An aspartate on a helix marks this site on a stress protein from Paenibacillus. Its acidic side chain can accept hydrogen bonds, and nearby, helices and strands offer a mix of histidines and hydrophobic residues. The binder is a nanobody of 121 residues, numbered sequentially along its chain rather than by an antibody scheme. All structures and outcomes here are computed predictions, and none has been tested by experiment.

Target sequence: MYEHLVLLKVKDSFTAEQREETVKKALAFKEEVPGILGISAGVIETENPQHKQGFALALRLTFEDKQACLHYDAHPAHQAFLKEVGPYIEEIIIADYPF

Starting nanobody: QVQLVESGGGLVQAGGSLRLSCAASGFTISVWRMEWYRQAPGKEREGVALILGSGHGTRYADSVKGRFTISRDNAKNTVYLQMNSLKPEDTAVYYCNVGLGYYPGSGLNYWGQGTQVTVSA

Predicted structure:
């Protein structure tokens, strides 16, 4: 199995409504993208600012294997997501690992 | 709106140098892969140089290695292509590109309008 963890820091102009809509679109990947075994996403609620570091959104995708994760990158659903959200992203942390 | 504006092209003699600039707006360049492409008359557009997000690496076409350097200034949201030891074969329209995705060429791409570089013998 292959884990794909993402933390997004976004511009202040990316509203609370847009953040919630982004979470819904990410959760929909489960039905749209082959090879996703599980997904969670949310608006980050970490209370301590030193631990949150200004990050606003978290995504966790579990894939069947690394190839499924690589195909997700090129998938039209993910490309549409990046077209909408990508311009507002200020920082990304990505952790990819086999397990 | 994502926009890329190239500048710094011109006419130069062989052996000369030029510095191209790509001013970006509507996104943060340090997050994404930025690339320079070129297209000579009657030829297909070809990749010249790329720089990965957060300055994690660069790649060059074999024809320009050692002569061209890609760099970025995150504070100015601008990507550069320093072109040294120019040859007539470097004559082309040079384009800046941003790719949103993990694979080169597989993500969503935005292009500038290009800047002409002409290298005379």
């Amino acid at each position: 199995m292959y884990e794909h963890l993402v933390l997004l820091k976004v511009k202040d102009s990316f509203t609370a409504e847009q953040r919630e809509e982004t979470v819904k679109k990410a959760l929909a990947f489960k039905e749209e993208v082959p090879g996703i075994l599980g997904i969670s996403a949310g608006v980050i609620e970490t209370e301590n600012p030193q631990h949150k570091q200004g990050f606003a959104l978290a995504l966790r995708l579990t894939f069947e294997d690394k190839q499924a994760c690589l195909h997700y990158d090129a998938h039209p659903a993910h490309q549409a997501f990046l077209k909408e959200v990508g311009p507002y992203i200020e920082e990304i942390i990505i952790a990819d690992y086999p397990f | 709106q994502v926009q890329l504006v190239e500048s710094g092209g011109g006419l130069v003699q062989a052996g000369g140098s030029l510095r191209l600039s790509c001013a970006a707006s509507g996104f943060t360049i340090s997050v994404w892969r930025m690339e320079w492409y070129r297209q000579a008359p009657g030829k297909e557009r070809e990749g010249v140089a790329l720089i990965l997000g957060s300055g994690h690496g660069t790649r060059y076409a074999d024809s320009v290695k050692g002569r061209f350097t890609i760099s970025r200034d995150n504070a100015k949201n601008t990507v550069y292509l320093q072109m040294n030891s120019l040859k007539p074969e470097d004559t082309a329209v040079y384009y800046c590109n941003v790719g949103l995705g993990y694979y080169p060429g597989s993500g969503l791409n935005y292009w500038g309008q290009g800047t002409q570089v002409t290298v005379s013998a």

That aspartate is the target's D73. The binder's third variable loop, CDR3, meets it with Y102 and Y103, both of which hydrogen-bond to it through their backbones. Further along the loop, S106 rests on the target's A74 and L108 on its K83. In CDR1, V31 and W32 lie against the target's I89 and I92, while the framework residue V2 sits on the target's P87. Each step mutates the baseline, the best design so far, which at first is this starting nanobody.

Step 1 changes S to Q at position 106 and G to L at position 107. The predicted hold on the target is much looser. In the baseline, these CDR3 residues are small: S106 rests on the target's A74 and G107 grazes its Q79. The variant has no reliable placement, so its contacts cannot be read. Leucine may restrict a backbone that glycine lets bend, but the two mutations cannot be judged separately.

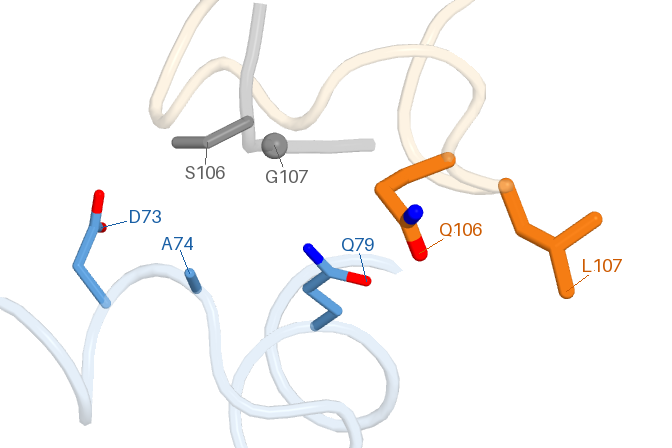
S to Q at 106 and G to L at 107, overlaid on the baseline pose near the target's D73, A74 and Q79, with old side chains gray, new ones orange and target residues blue. Each close-up shows one of several predicted models, with close polar atoms joined by dashes; some don't hold up in repeat predictions, and the text doesn't count them.

Step 2 changes Y to S at position 102 and G to W at position 107. Predicted binding is severely impaired, and no dependable pose emerges. The binder's Y102 lies against the target's H4, D73, H78 and I94, bridging helix and strand. Serine keeps a hydroxyl but cannot cover that surface, a plausible cost, though the bulky tryptophan may also contribute.

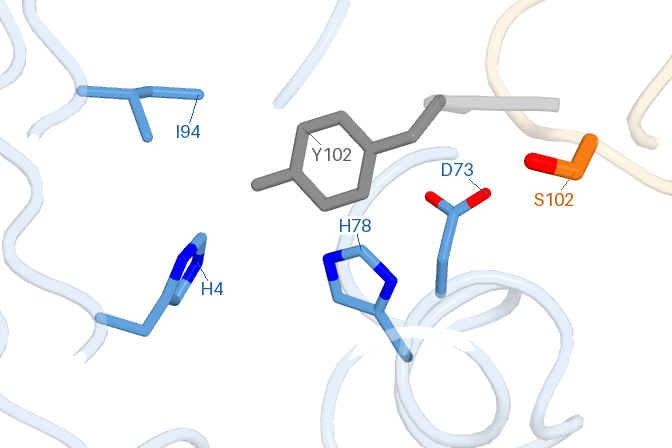
Y to S at 102, overlaid on the baseline pose beside the target's H4, D73, H78 and I94.

Step 3 changes G to T at position 26 and F to D at position 27. Modeling suggests that the binder loses affinity, and its position becomes uncertain. Both original CDR1 residues only brush the target's K11 and P87, so lost contacts explain little. A phenylalanine here often supports the fold of CDR1, a job a charged aspartate would probably do poorly.

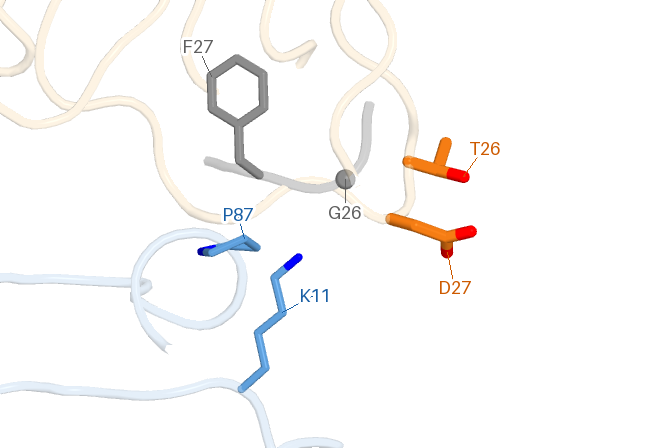
G to T at 26 and F to D at 27, overlaid on the baseline pose near the target's K11 and P87.

For the binder carrying S to R at position 106 and Y to H at position 110, step 4, the predicted association is disfavored relative to the baseline. These CDR3 mutations replace a serine resting on the target's A74 and a tyrosine skimming its K83. Arginine might seem a good partner for the target's nearby D73, but no trustworthy pose supports such a pairing.

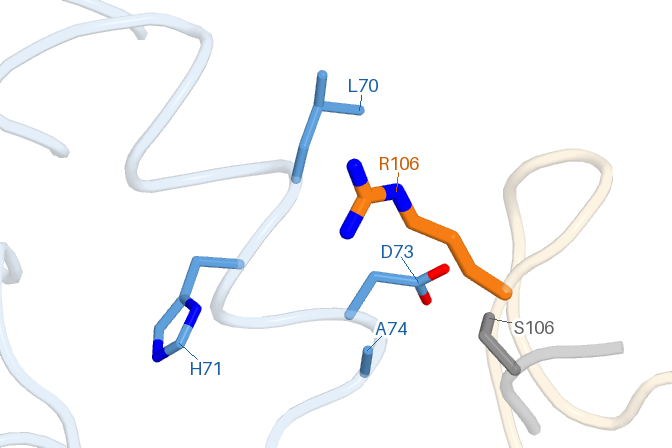
S to R at 106, with the target's L70, H71, D73 and A74.

Step 5 changes L to N at position 100 and Y to K at position 103. The computed hold is far looser, with no settled pose. In the baseline's CDR3, Y103 lies on the target's L70 and D73, and L100 just reaches its L82. Lysine complements an aspartate in charge but lacks a flat ring, and asparagine is more polar than leucine. The pair probably gives up useful hydrophobic packing.

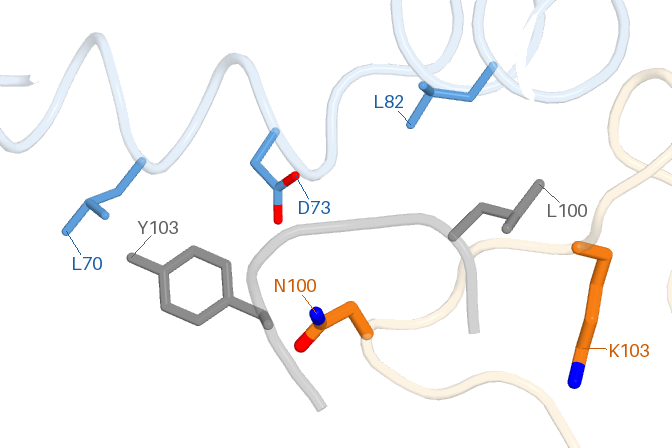
L to N at 100 and Y to K at 103, overlaid on the baseline pose with the target's L70, D73 and L82.

Under step 6, L to A at position 100 and Y to K at position 110, predicted binding is greatly impaired. The original residues make only glancing contact with the target's L82 and K83, and the variant cannot be placed reliably. Alanine may remove support within CDR3, or the new lysine may repel the target's K83.

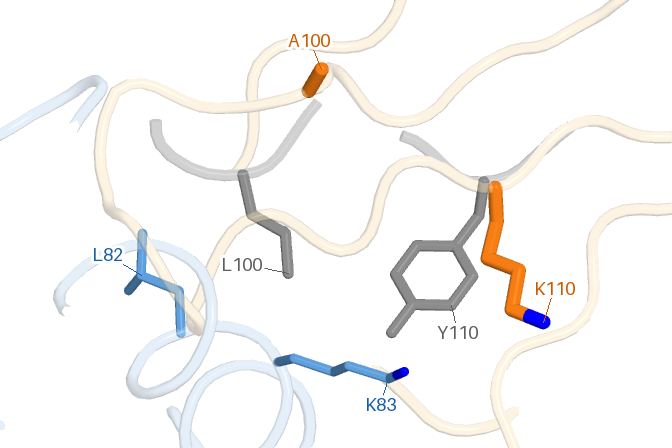
L to A at 100 and Y to K at 110, overlaid on the baseline pose near the target's L82 and K83.

Step 7 changes Y to N at position 102 and G to F at position 107. The modeled binder loses affinity and has no convincing pose. Asparagine, like serine, is too short to span the target's H4, H78 and I94 as tyrosine does. Again the glycine beside the target's Q79 is enlarged at the same time, so either mutation could be responsible.

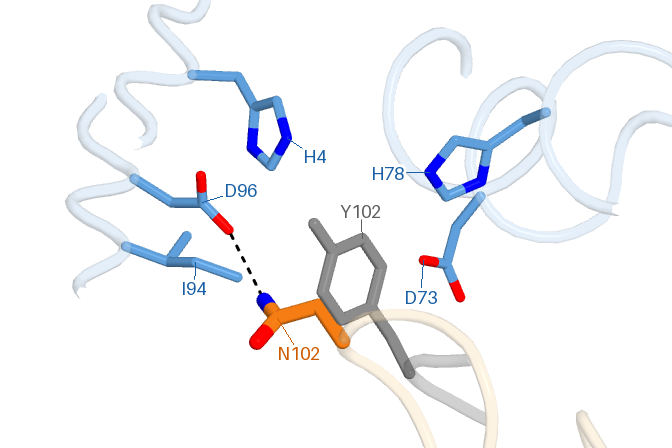
Y to N at 102, with the target's H4, D73, H78, I94 and D96.

With T to K at position 28 and Y to W at position 110, step 8, the predicted association is strongly disfavored. The binder's T28, in CDR1, lightly meets the target's K11, I89 and E90, so a lysine would face both like and opposite charges. Tryptophan enlarges the ring near the target's K83. With no reliable pose, these faint original contacts leave the size of the loss unexplained.

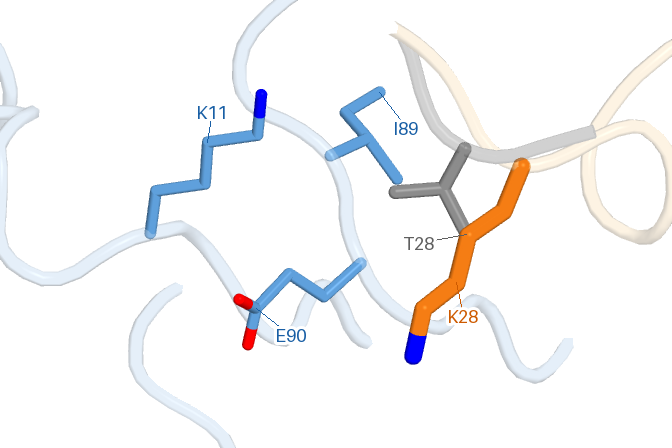
T to K at 28, near the target's K11, I89 and E90.

Step 9 changes G to D at position 105 and N to Q at position 109. The predicted hold is neither tighter nor looser. Neither CDR3 position makes lasting contact with the target before or after, which may be why an added charge and a longer amide are tolerated. With nothing gained, the baseline is still the starting nanobody.

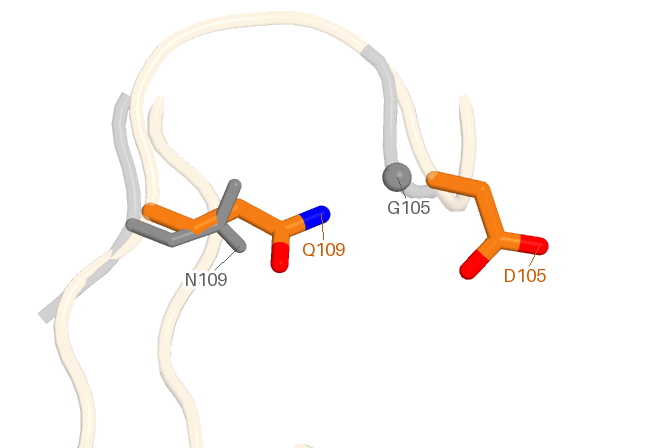
G to D at 105 and N to Q at 109, with no target residue close enough to be drawn.

Under step 10, F to S at position 27 and G to A at position 101, predicted binding is sharply impaired, and the pose is uncertain. The binder's G101 grazes the target's D73 and L82 just ahead of the paired tyrosines, where even a methyl group might disturb the loop. Serine also removes the CDR1 ring near the target's K11 and P87, so both loops may suffer.

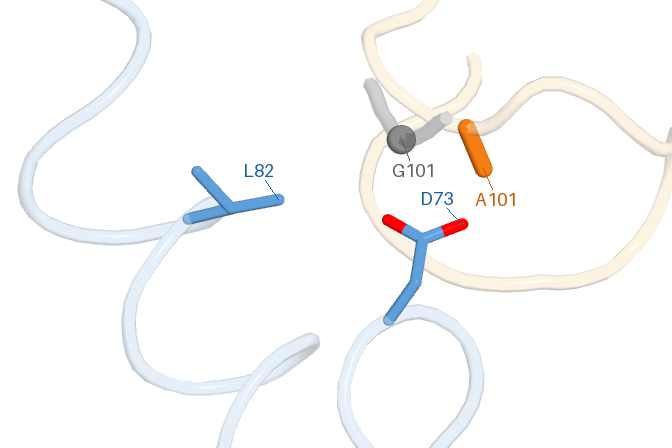
G to A at 101, overlaid on the baseline pose beside the target's D73 and L82.

Step 11 changes G to P at position 53 and L to E at position 108. Modeling suggests that the binder gains affinity. Where leucine only lay against the target's K83, glutamate forms a salt bridge with it, and also packs against the target's Q79 and hydrogen-bonds to it through the backbone. Position 53, in CDR2, stays clear of the target. The charge pairing is the likelier cause, although proline could help by stiffening its loop.

Elsewhere, hydrogen bonds appear from the binder's T28 to the backbone of the target's I89, from its L100 backbone to the target's Q79, and from its Y103 to the target's H4. The binder's W32 loses its packing on the target's G86 and I89. Both mutations are carried forward in the new baseline.

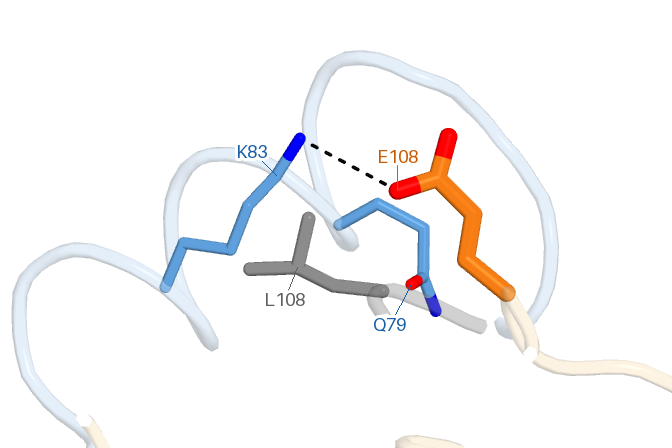
L to E at 108, with the target's Q79 and K83.

For the binder carrying L to F at position 100 and S to Y at position 106, step 12, the predicted association is heavily disfavored relative to the new baseline. There, the backbone of L100 bonds to the target's Q79, and S106 packs against and hydrogen-bonds to its D73. Either new ring could upset these contacts, and without a credible pose this step cannot say which.

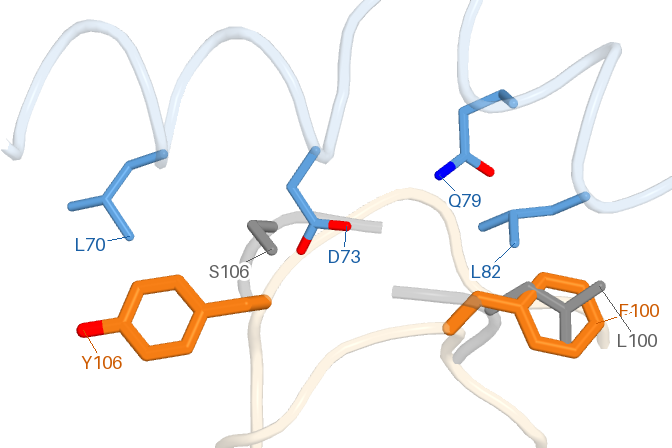
L to F at 100 and S to Y at 106, overlaid on the baseline pose with the target's L70, D73, Q79 and L82.

Step 13 changes L to S at position 50 and G to H at position 99. The computed hold is much looser, and the binder finds no dependable position. Neither L50 in CDR2 nor G99 in CDR3 has a steady partner on the target, so contacts do not explain this. The mutations may alter the packing that supports CDR3.

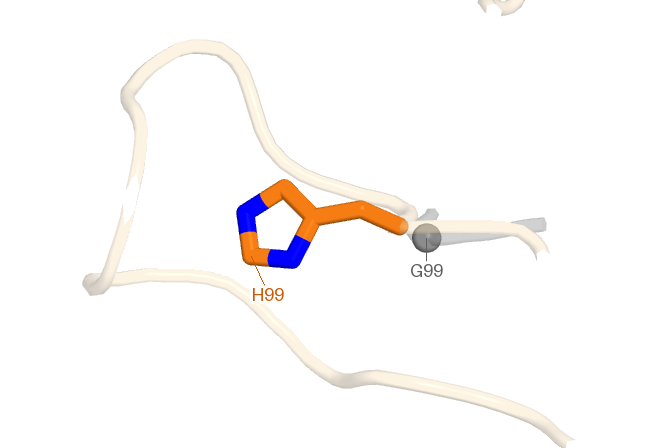
G to H at 99, with no target residue near enough to be shown.

Under step 14, G to H at position 99 and L to F at position 100, predicted binding is again severely impaired, with no reliable pose. Two neighboring rings may crowd the start of CDR3 and displace the backbone that bonds to the target's Q79. Each mutation has now accompanied two large losses, but neither has been tried alone.

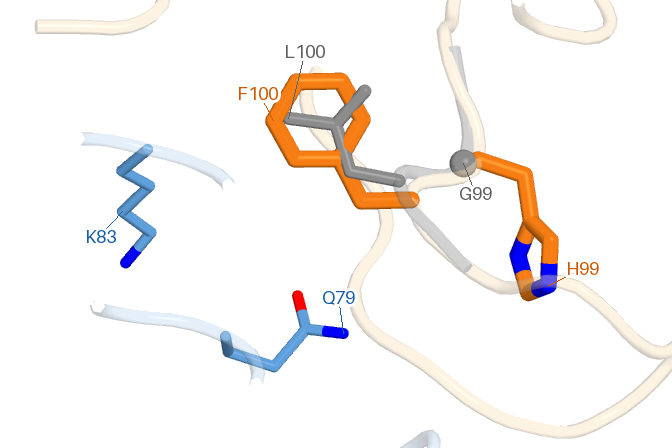
G to H at 99 and L to F at 100, near the target's Q79 and K83.

Step 15 changes G to R at position 26 and F to K at position 27. The modeled binder loses a great deal of affinity and shifts on the target. The original pair brushes the target's G86 and P87, whereas the new residues keep no steady contact. The binder's T28 loses its bond to the target's I89 backbone, and its W32 leaves the target's L82 and I92. This suggests that positions 26 and 27 help set up the rest of CDR1.

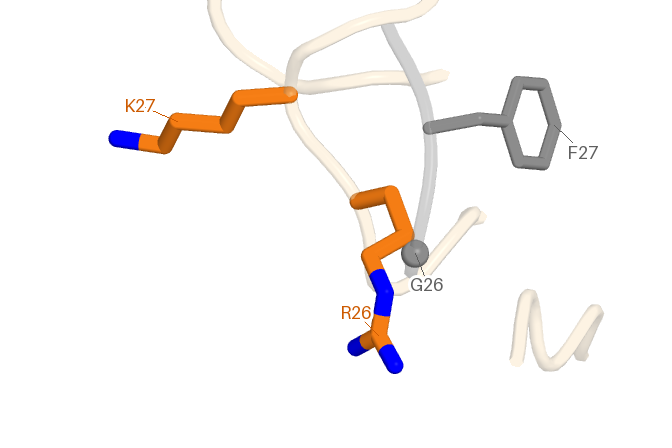
G to R at 26 and F to K at 27, with the old binder overlaid on the new pose and no target residue close enough to be drawn.

With G to S at position 26 and S to A at position 30, step 16, the predicted association is disfavored relative to the baseline. In CDR1, position 26 still skims the target's P87 but no longer its K83 or G86, and position 30 loses a light touch on its E90. The binder's V31 gains packing on the target's E91, while its Y102 loses the target's I92. Small mutations here seem able to disturb contacts in another loop.

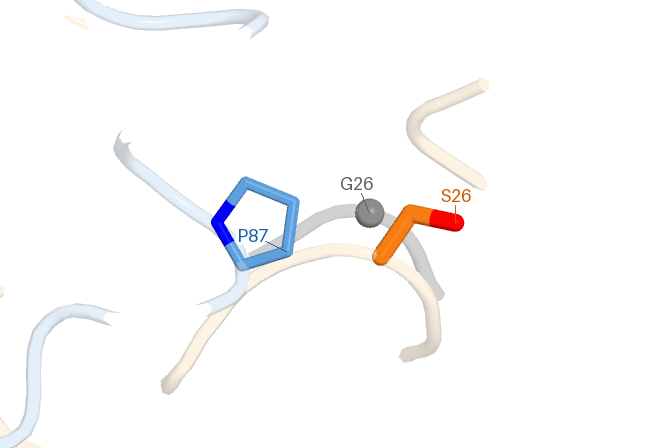
G to S at 26, beside the target's P87.

Step 17 changes T to P at position 28 and Y to N at position 102. The predicted hold is far looser, and no pose can be trusted. Proline has neither a hydroxyl nor a backbone NH to donate to the target's I89 backbone. Asparagine removes a ring that in this baseline reaches the target's H4, D73, H78, L82, I92 and I94. Both loops plausibly lose an anchor.

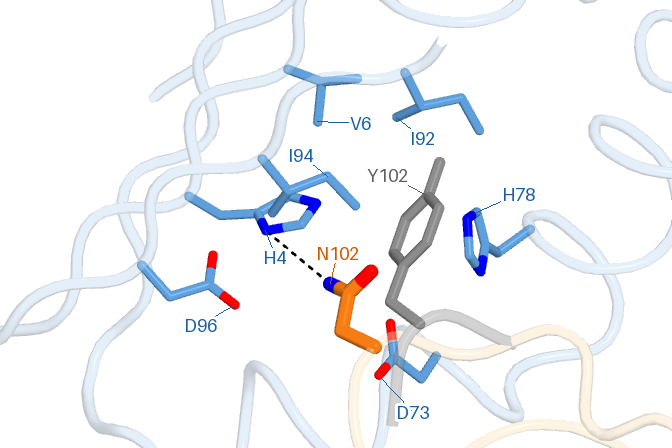
Y to N at 102, with the target's H4, V6, D73, H78, I92, I94 and D96.

Under step 18, I to V at position 29 and S to Y at position 106, predicted binding is improved. Tyrosine gives up serine's hydrogen bond to the target's D73 but packs along its L70, H71 and D73, and a backbone-to-backbone bond forms with its A74. The binder's E108 loses its backbone bond to the target's Q79, and position 29, in CDR1, has no steady target contact before or after.

Wider coverage of the helix probably explains the gain, though valine may help indirectly. The same tyrosine appears in step 12, so the loss there more likely comes from phenylalanine at position 100. Both mutations of step 18 are kept.

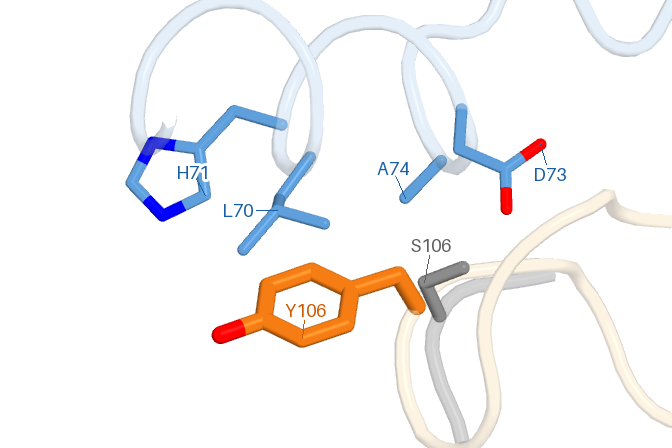
S to Y at 106, with the target's L70, H71, D73 and A74.

This design is the best overall, combining I to V at position 29, G to P at position 53, S to Y at position 106 and L to E at position 108. It is predicted to bind far better than the start, although its modeled interface is only moderately confident.

Final nanobody: QVQLVESGGGLVQAGGSLRLSCAASGFTVSVWRMEWYRQAPGKEREGVALILPSGHGTRYADSVKGRFTISRDNAKNTVYLQMNSLKPEDTAVYYCNVGLGYYPGYGENYWGQGTQVTVSA

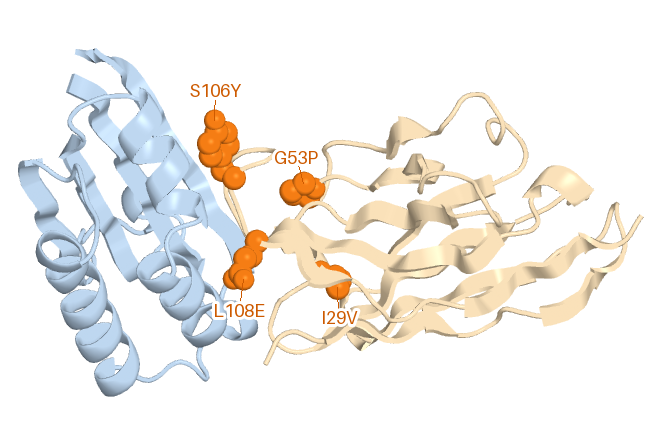
The whole final complex, with the target pale blue, the binder pale orange and the side chains that differ from the start as orange spheres.

Against this target, the predictions favor a CDR3 that surrounds the target's D73 with aromatic side chains and offers it backbone hydrogen bonds. The binder's Y102 covers the target's H4, H78, I92 and I94. Its Y103 packs on the target's C69 and L70 and hydrogen-bonds to H4 and D96, and its Y106 extends along the helix to the target's H71 and A74. An acidic side chain at binder position 108 suits the target's K83, while leucine at 100 accompanies a backbone bond to the target's Q79. In CDR1, the predictions favor a hydrogen-bond donor at 28 for the backbone of the target's G86 and I89, with hydrophobic V31 and W32 covering the patch formed by the target's L82, I89 and I92.

The predictions disfavor variants that replace the binder's tyrosines at 102 or 103 with nonaromatic polar residues, enlarge its glycines at 26, 99, 101 or 107, or substitute F27, T28, L100 or Y110. Because the mutations come in pairs, these are cautions rather than verdicts on single residues. Many of those positions hardly touch the target, so the predictions seem to favor preserving the residues that shape the loops as well as those that make the contacts.